# Mutating a minibinder against ribosomal protein uL23

The target is large ribosomal subunit protein uL23 from the PVC group, or possibly one domain of it.

Target sequence: MKHAGIIRKVQITEKGTKLACENQYILEVAPKANKIEIKSAVEKYFGVHVLAVRTQNYKGTLRTLKNRRVVRDSGWKRAIVTVKAGERIESVS

Starting binder sequence: SEEEEEELEIEVIIILNKLRRAVRANEASASREVRKYVRELIRLVPKMPRAMKRHVRRFLRRLKARSPRFAADLERALRAIDAHQ

All structures and outcomes described here are computed rather than measured, and real binding may differ.

## Glu6Asn, Lys18Gln and Arg66Glu

The binder carrying Glu6Asn, Lys18Gln and Arg66Glu ranks better than the starting design. In binder helix 1, Lys18 lies against target Met1 and Tyr45, whereas Gln18 hydrogen-bonds to the backbone of target Lys44 and Tyr45. A neutral amide plausibly suits this exposed backbone, although its effect is not isolated. Binder position 6 only grazes the target in either form, position 66 makes no lasting contact, and binder Arg21 loses touch with target Gly47.

All three mutations are kept. This mutant becomes the reference, the design on which further mutants are built and against which they are judged.

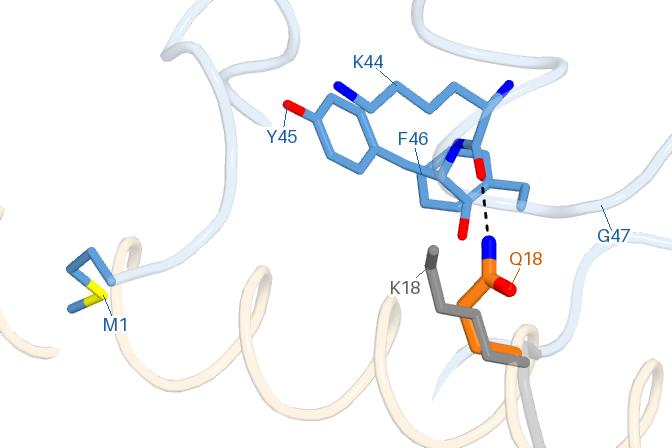
Lys18Gln, with the old side chain in gray, the new one in orange, and target residues including Met1, Lys44 and Tyr45 in blue. Throughout, dashed lines are the polar contacts of just the one model drawn; the description keeps to bonds found in a majority of the models.

## Ile13Val, His55Asn and Phe59Arg

Together, Ile13Val, His55Asn and Phe59Arg score far below the reference. Binder Ile13 touches target Val10, Phe46, Ser91 and Val92, but the shorter valine reaches only Phe46 and Val92. In binder helix 3, Asn55 gains hydrogen bonds to the target's C-terminal backbone, and Arg59 forms a salt bridge and a backbone hydrogen bond with target Glu90. Meanwhile, binder Asn17 loses its hold on target Ile89 and Glu90. The new polar contacts apparently fail to repay these losses.

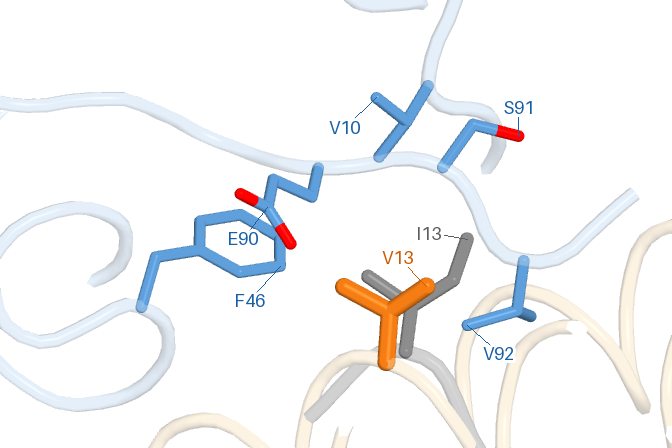
Ile13Val with target Val10, Phe46, Ser91 and Val92.

## Val12Trp, Ile14Lys and Phe59Asn

The calculation strongly disfavors Val12Trp with Ile14Lys and Phe59Asn. It cannot place this mutant reliably, so only the old contacts offer clues. Binder Ile14 rests against target His3, Tyr45 and Phe46, a largely aromatic patch where burying a charge is probably costly. The added bulk near target Val92 and the removal of the binder's Phe59 ring from target Glu90 may also matter.

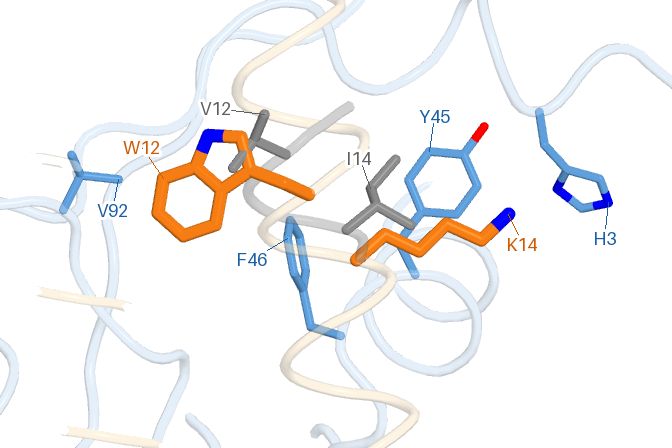
Ile14Lys and Val12Trp with target His3, Tyr45, Phe46 and Val92.

## Ile14Lys, Glu40Asp and Phe59Tyr

Combining Ile14Lys, Glu40Asp and Phe59Tyr is predicted to be very damaging. Again, no dependable binding geometry emerges. The mutations at binder positions 40 and 59 are conservative, and Glu40, in helix 2, has no persistent target contact in the reference. Suspicion therefore falls mainly on the lysine.

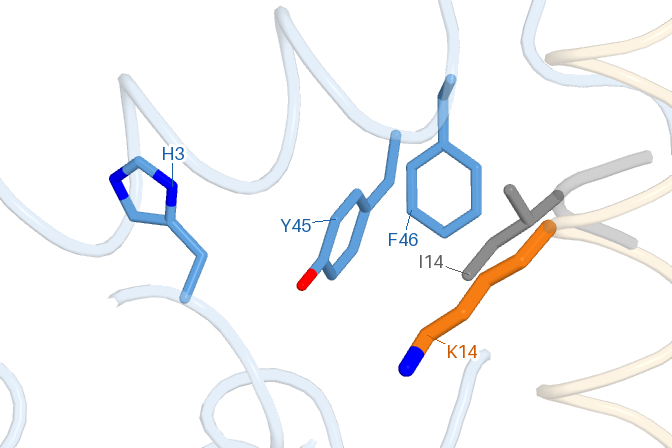
Ile14Lys with target His3, Tyr45 and Phe46.

## Glu2Tyr, Leu8Ile and Arg20Tyr

The Glu2Tyr, Leu8Ile and Arg20Tyr mutant ranks worse than the reference. Binder positions 2 and 8 stay out of the interface. Binder Arg20, however, forms a salt bridge with target Glu90 and a hydrogen bond to the backbone of target Arg88, and tyrosine keeps neither. This is the likeliest cause, though binder Ile14 also slips off target Phe46.

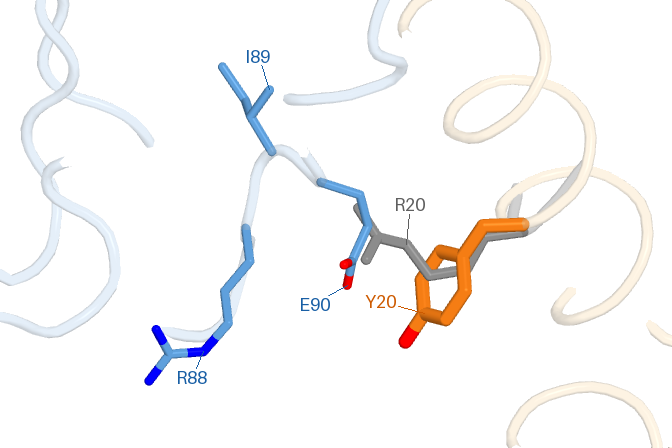
Arg20Tyr with target Arg88, Ile89 and Glu90.

## Asn17Asp, Arg20Tyr and Glu40Thr

With Asn17Asp, Arg20Tyr and Glu40Thr, the design is predicted to bind far more weakly. Its placement on the target is uncertain. In the reference, binder Asn17 sits against target Phe46, Ile89 and Glu90 and hydrogen-bonds to the Glu90 backbone. Aspartate lacks the amide's hydrogen-bond donor and would bring a negative charge beside that glutamate, which may compound the loss of binder Arg20.

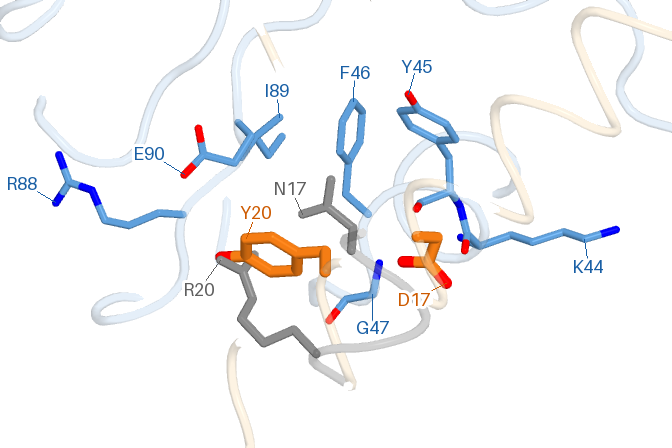
Asn17Asp and Arg20Tyr with target Phe46, Arg88, Ile89 and Glu90.

## Asn6Asp, Ile14Val and His55Met

Asn6Asp, Ile14Val and His55Met jointly rank far worse. The modelled complex is too uncertain to reveal new contacts. Valine would shorten the binder's reach toward the aromatic patch, and methionine replaces a histidine that rests on target Val92 and Ser93, but neither clearly explains so large a drop.

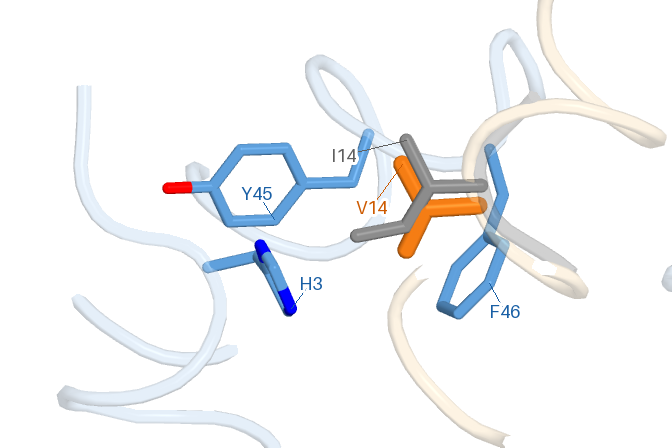
Ile14Val with target His3, Tyr45 and Phe46.

## Ile14Glu, Gln18Glu and Glu40Ala

The combination of Ile14Glu, Gln18Glu and Glu40Ala is heavily disfavored. No trustworthy arrangement of the two chains is found. One new carboxylate would face the target's aromatic patch, and the other replaces the amide that bonds to the backbone of target Lys44 and Tyr45. Both probably give up water for little return.

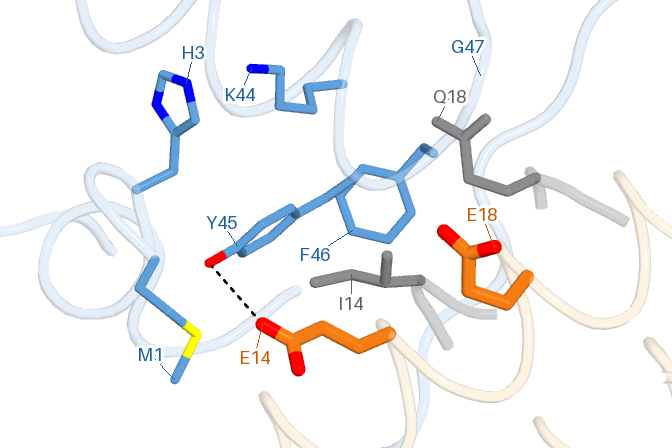
Ile14Glu and Gln18Glu with target His3, Lys44, Tyr45 and Phe46.

## Glu2Asp, Ile10Leu and Ile14Leu

The mutant with Glu2Asp, Ile10Leu and Ile14Leu scores far below the reference. Binder Ile10 fits against target His3, Arg8 and Lys9, while leucine merely brushes target Ile7, Arg8 and Val10. Binder Leu14 keeps target Tyr45 and Phe46 but trades His3 for Met1. Since binder position 2 makes no lasting contact, the result suggests that side-chain shape matters here as well as hydrophobicity.

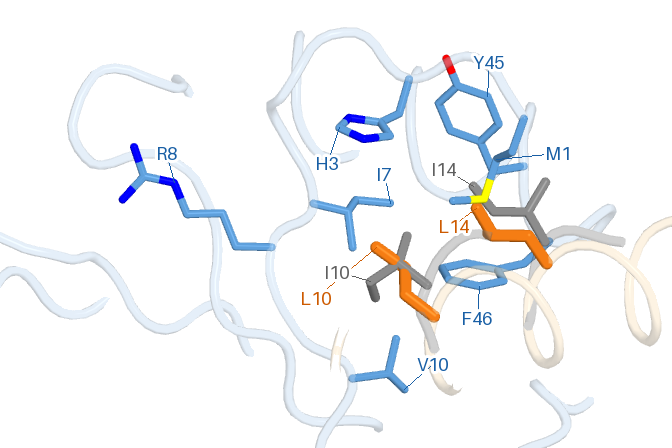
Ile14Leu and Ile10Leu with target Met1, His3, Ile7, Arg8, Tyr45 and Phe46.

## Gln18Trp, Arg20Gln and Met52Val

Introducing Gln18Trp, Arg20Gln and Met52Val is predicted to weaken binding greatly. The mutant's position is unresolved, and each mutation could contribute. Tryptophan replaces a hydrogen-bonding amide with a bulky ring, glutamine cannot form a salt bridge with target Glu90, and valine shortens a helix 3 side chain that covers target Val92.

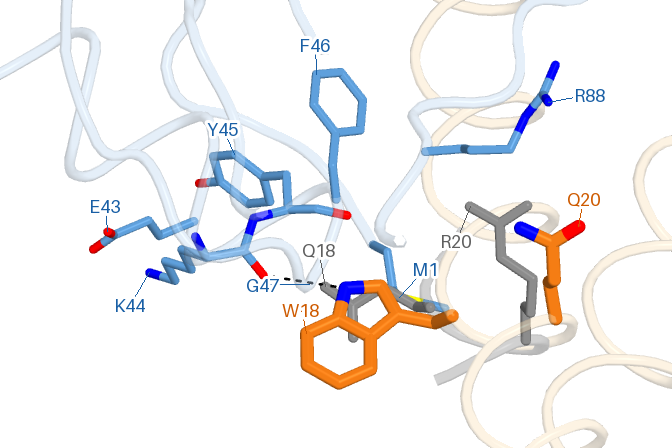
Gln18Trp and Arg20Gln with target Lys44, Tyr45 and Arg88.

## Ile10Val, Ile13Met and Arg20Lys

With Ile10Val, Ile13Met and Arg20Lys, the design is predicted to bind more tightly. Binder Val10 retains target His3 and exchanges target Arg8 and Lys9 for the nonpolar Ile7. The flexible binder Met13 reaches the same partners as isoleucine: target Val10, Phe46, Ser91 and Val92. Binder Lys20 preserves the salt bridge to target Glu90 and the backbone hydrogen bond to target Arg88, but no longer holds its positive charge close to that arginine's. Binder Asn6 and Val12 also settle against target Lys9 and Val92, respectively.

Reduced repulsion and better packing may both contribute, and no single mutation can take the credit. All three are carried forward in the new reference.

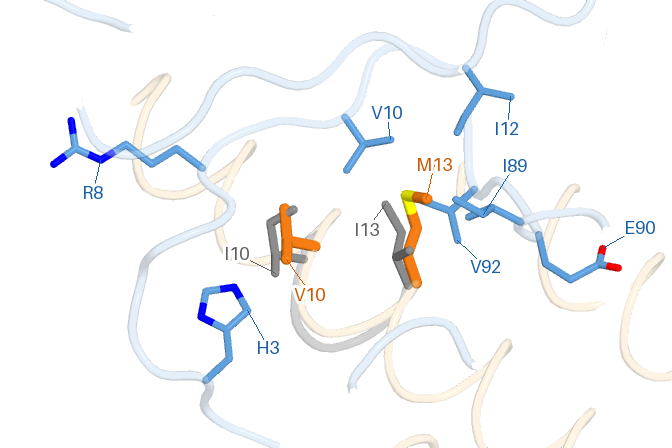
Ile13Met and Ile10Val with target His3, Arg8, Val10 and Val92.

## Met13Ile, Ile14Ser and Lys36Met

Met13Ile, Ile14Ser and Lys36Met rank far worse than the new reference. Binder position 13 keeps its partners, and position 36 lies outside the interface. Binder Ser14 hydrogen-bonds to the backbone of target Tyr45 but loses target His3, while binder Gln18 gives up its own bond to that backbone. A small polar residue seems a poor substitute for isoleucine here.

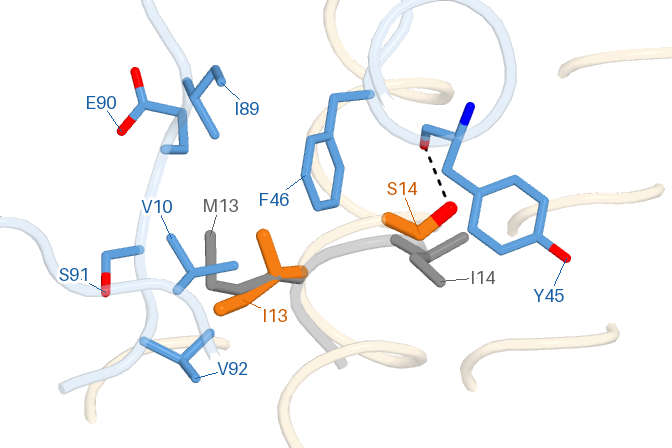
Met13Ile and Ile14Ser with target Val10, Tyr45, Phe46 and Val92.

## Val10Arg, Glu11Ala and Phe59Val

The calculation disfavors Val10Arg with Glu11Ala and Phe59Val. Binder Arg10 loses target His3 and only skims target Ile7 and Arg8, where like charges may repel. Binder Glu11 lies against target Met1 and bonds to its backbone, whereas alanine does neither. Binder Val59 still touches target Glu90, so the helix 1 losses offer the readier explanation.

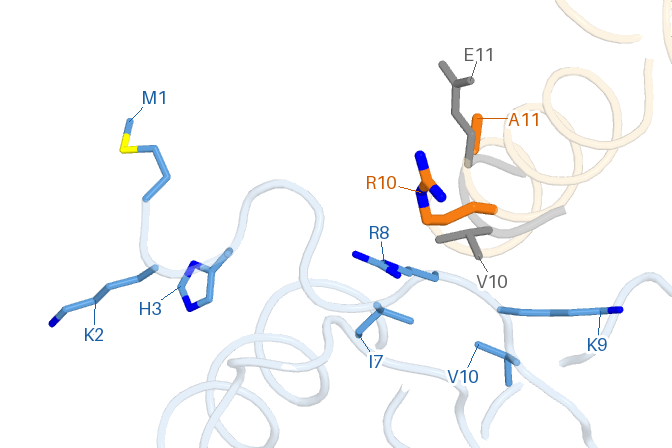
Val10Arg and Glu11Ala with target Met1, His3, Ile7 and Arg8.

## Met13Ser, Ile14Val and Arg62Val

The Met13Ser, Ile14Val and Arg62Val mutant scores below the reference. Binder Ser13 offers a hydrogen bond to the backbone of target Val92 in place of methionine's broad packing. Target Glu90 loses its salt bridges to binder Arg62 and Lys20. Either loss could be responsible. Binder Val14 keeps isoleucine's partners, suggesting that valine alone need not dislodge the binder.

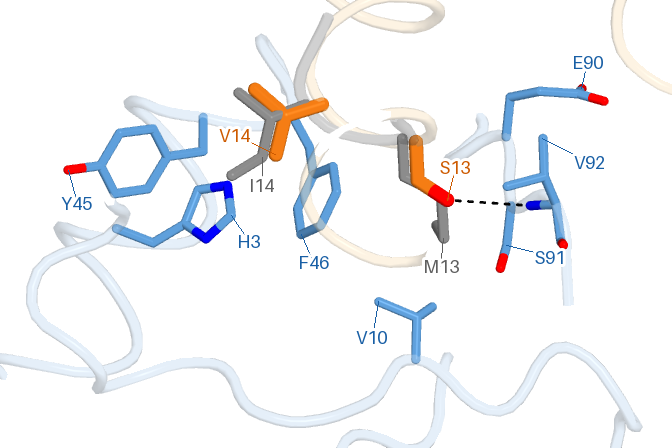
Met13Ser and Ile14Val with target His3, Val10, Tyr45, Phe46 and Val92.

## Glu9Thr, Ile14Glu and Arg43Asp

Glu9Thr, Ile14Glu and Arg43Asp are together predicted to be highly damaging. Binder Thr9 maintains the contact with target Val92, and binder position 43 has no regular partner on the target. Binder Glu14 retains only target Tyr45, losing His3 and Phe46, which points to a mismatch between its charge and the aromatic patch.

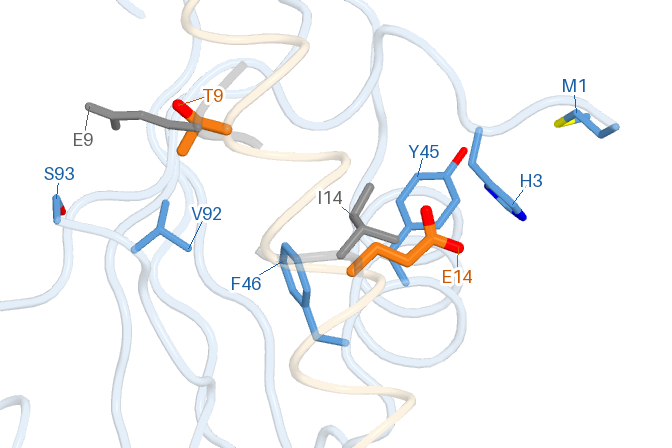
Ile14Glu and Glu9Thr with target His3, Tyr45, Phe46 and Val92.

## Leu16Met, Lys20Arg and Arg43Tyr

Leu16Met, Lys20Arg and Arg43Tyr are predicted to be tolerated, ranking about level with the reference. Binder Met16 keeps target Val92 and adds Glu90, binder Arg20 reproduces lysine's contacts, and binder Tyr43 stays out of the interface. Either positive residue thus appears workable at position 20, which cautions against crediting the earlier gain to lysine alone. The reference is unchanged.

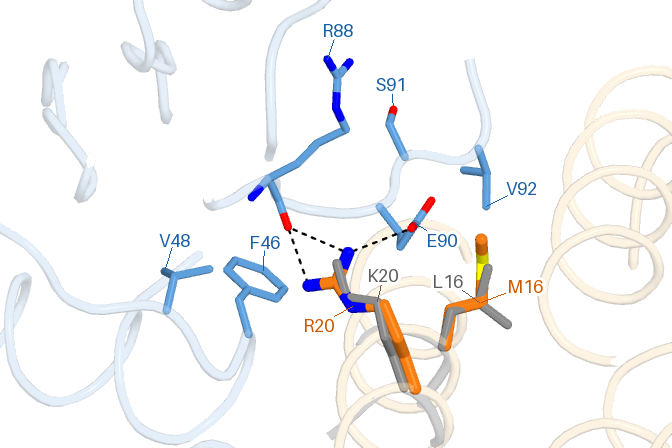
Lys20Arg and Leu16Met with target Arg88, Glu90 and Val92.

## Ile14Arg, Met52Leu and Arg62Leu

The mutant carrying Ile14Arg, Met52Leu and Arg62Leu ranks far worse. Binder Arg14 touches target Tyr45 but neither His3 nor Phe46. Binder Leu52 still covers target Val92, while binder Leu62 forfeits the salt bridge to target Glu90. Poor coverage of the aromatic patch and the missing ion pair may both contribute.

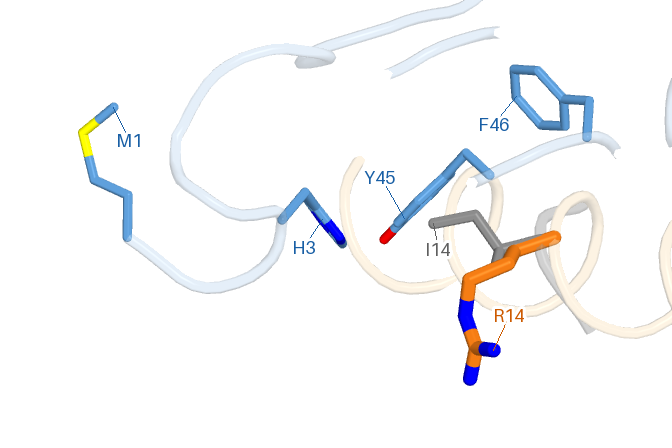
Ile14Arg with target Met1, His3, Tyr45 and Phe46.

## The final design

The best design combines Glu6Asn, Ile10Val, Ile13Met, Lys18Gln, Arg20Lys and Arg66Glu. It ranks far better than the starting binder, and its interface is predicted with confidence.

Final binder sequence: SEEEENELEVEVMIILNQLKRAVRANEASASREVRKYVRELIRLVPKMPRAMKRHVRRFLRRLKAESPRFAADLERALRAIDAHQ

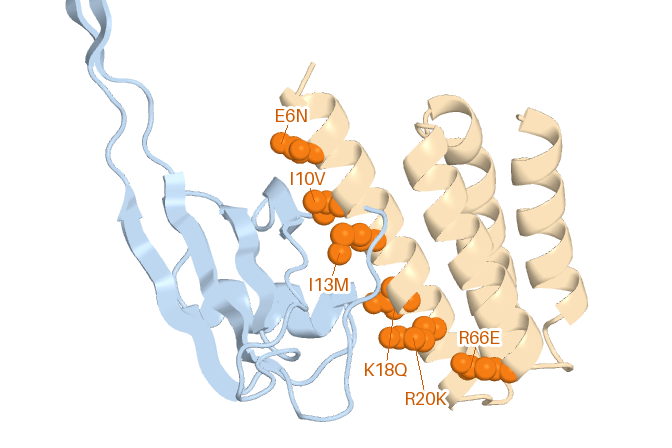
The final complex, with the target in pale blue, the binder in pale orange and the side chains that differ from the start as orange spheres.

## What this target wants from a binder

The predictions favor a hydrophobic core on binder helix 1, though the grouped mutations make each position's preference an inference. Position 14 gives the most consistent signal, with isoleucine preferred against target His3, Tyr45 and Phe46. Position 13 suits methionine or isoleucine, large enough to span target Val10, Phe46 and Val92. Position 10 suits β-branched valine or isoleucine beside target His3.

Around this core, the favored designs have neutral amides, binder Asn17 and Gln18, bonded to the target backbone. Lysine or arginine at binder position 20 and arginine at 62 pair with target Glu90. Binder Glu11 holds target Met1, and binder Met52 and His55 cover target Val92.

The predictions argue against charged or small polar residues at binder position 14, smaller side chains at 13, acidic residues at 17 and 18, and loss of the positive charge at 20. Even leucines at 10 and 14 together are disfavored, and added hydrogen bonds do not appear to make up for lost hydrophobic packing.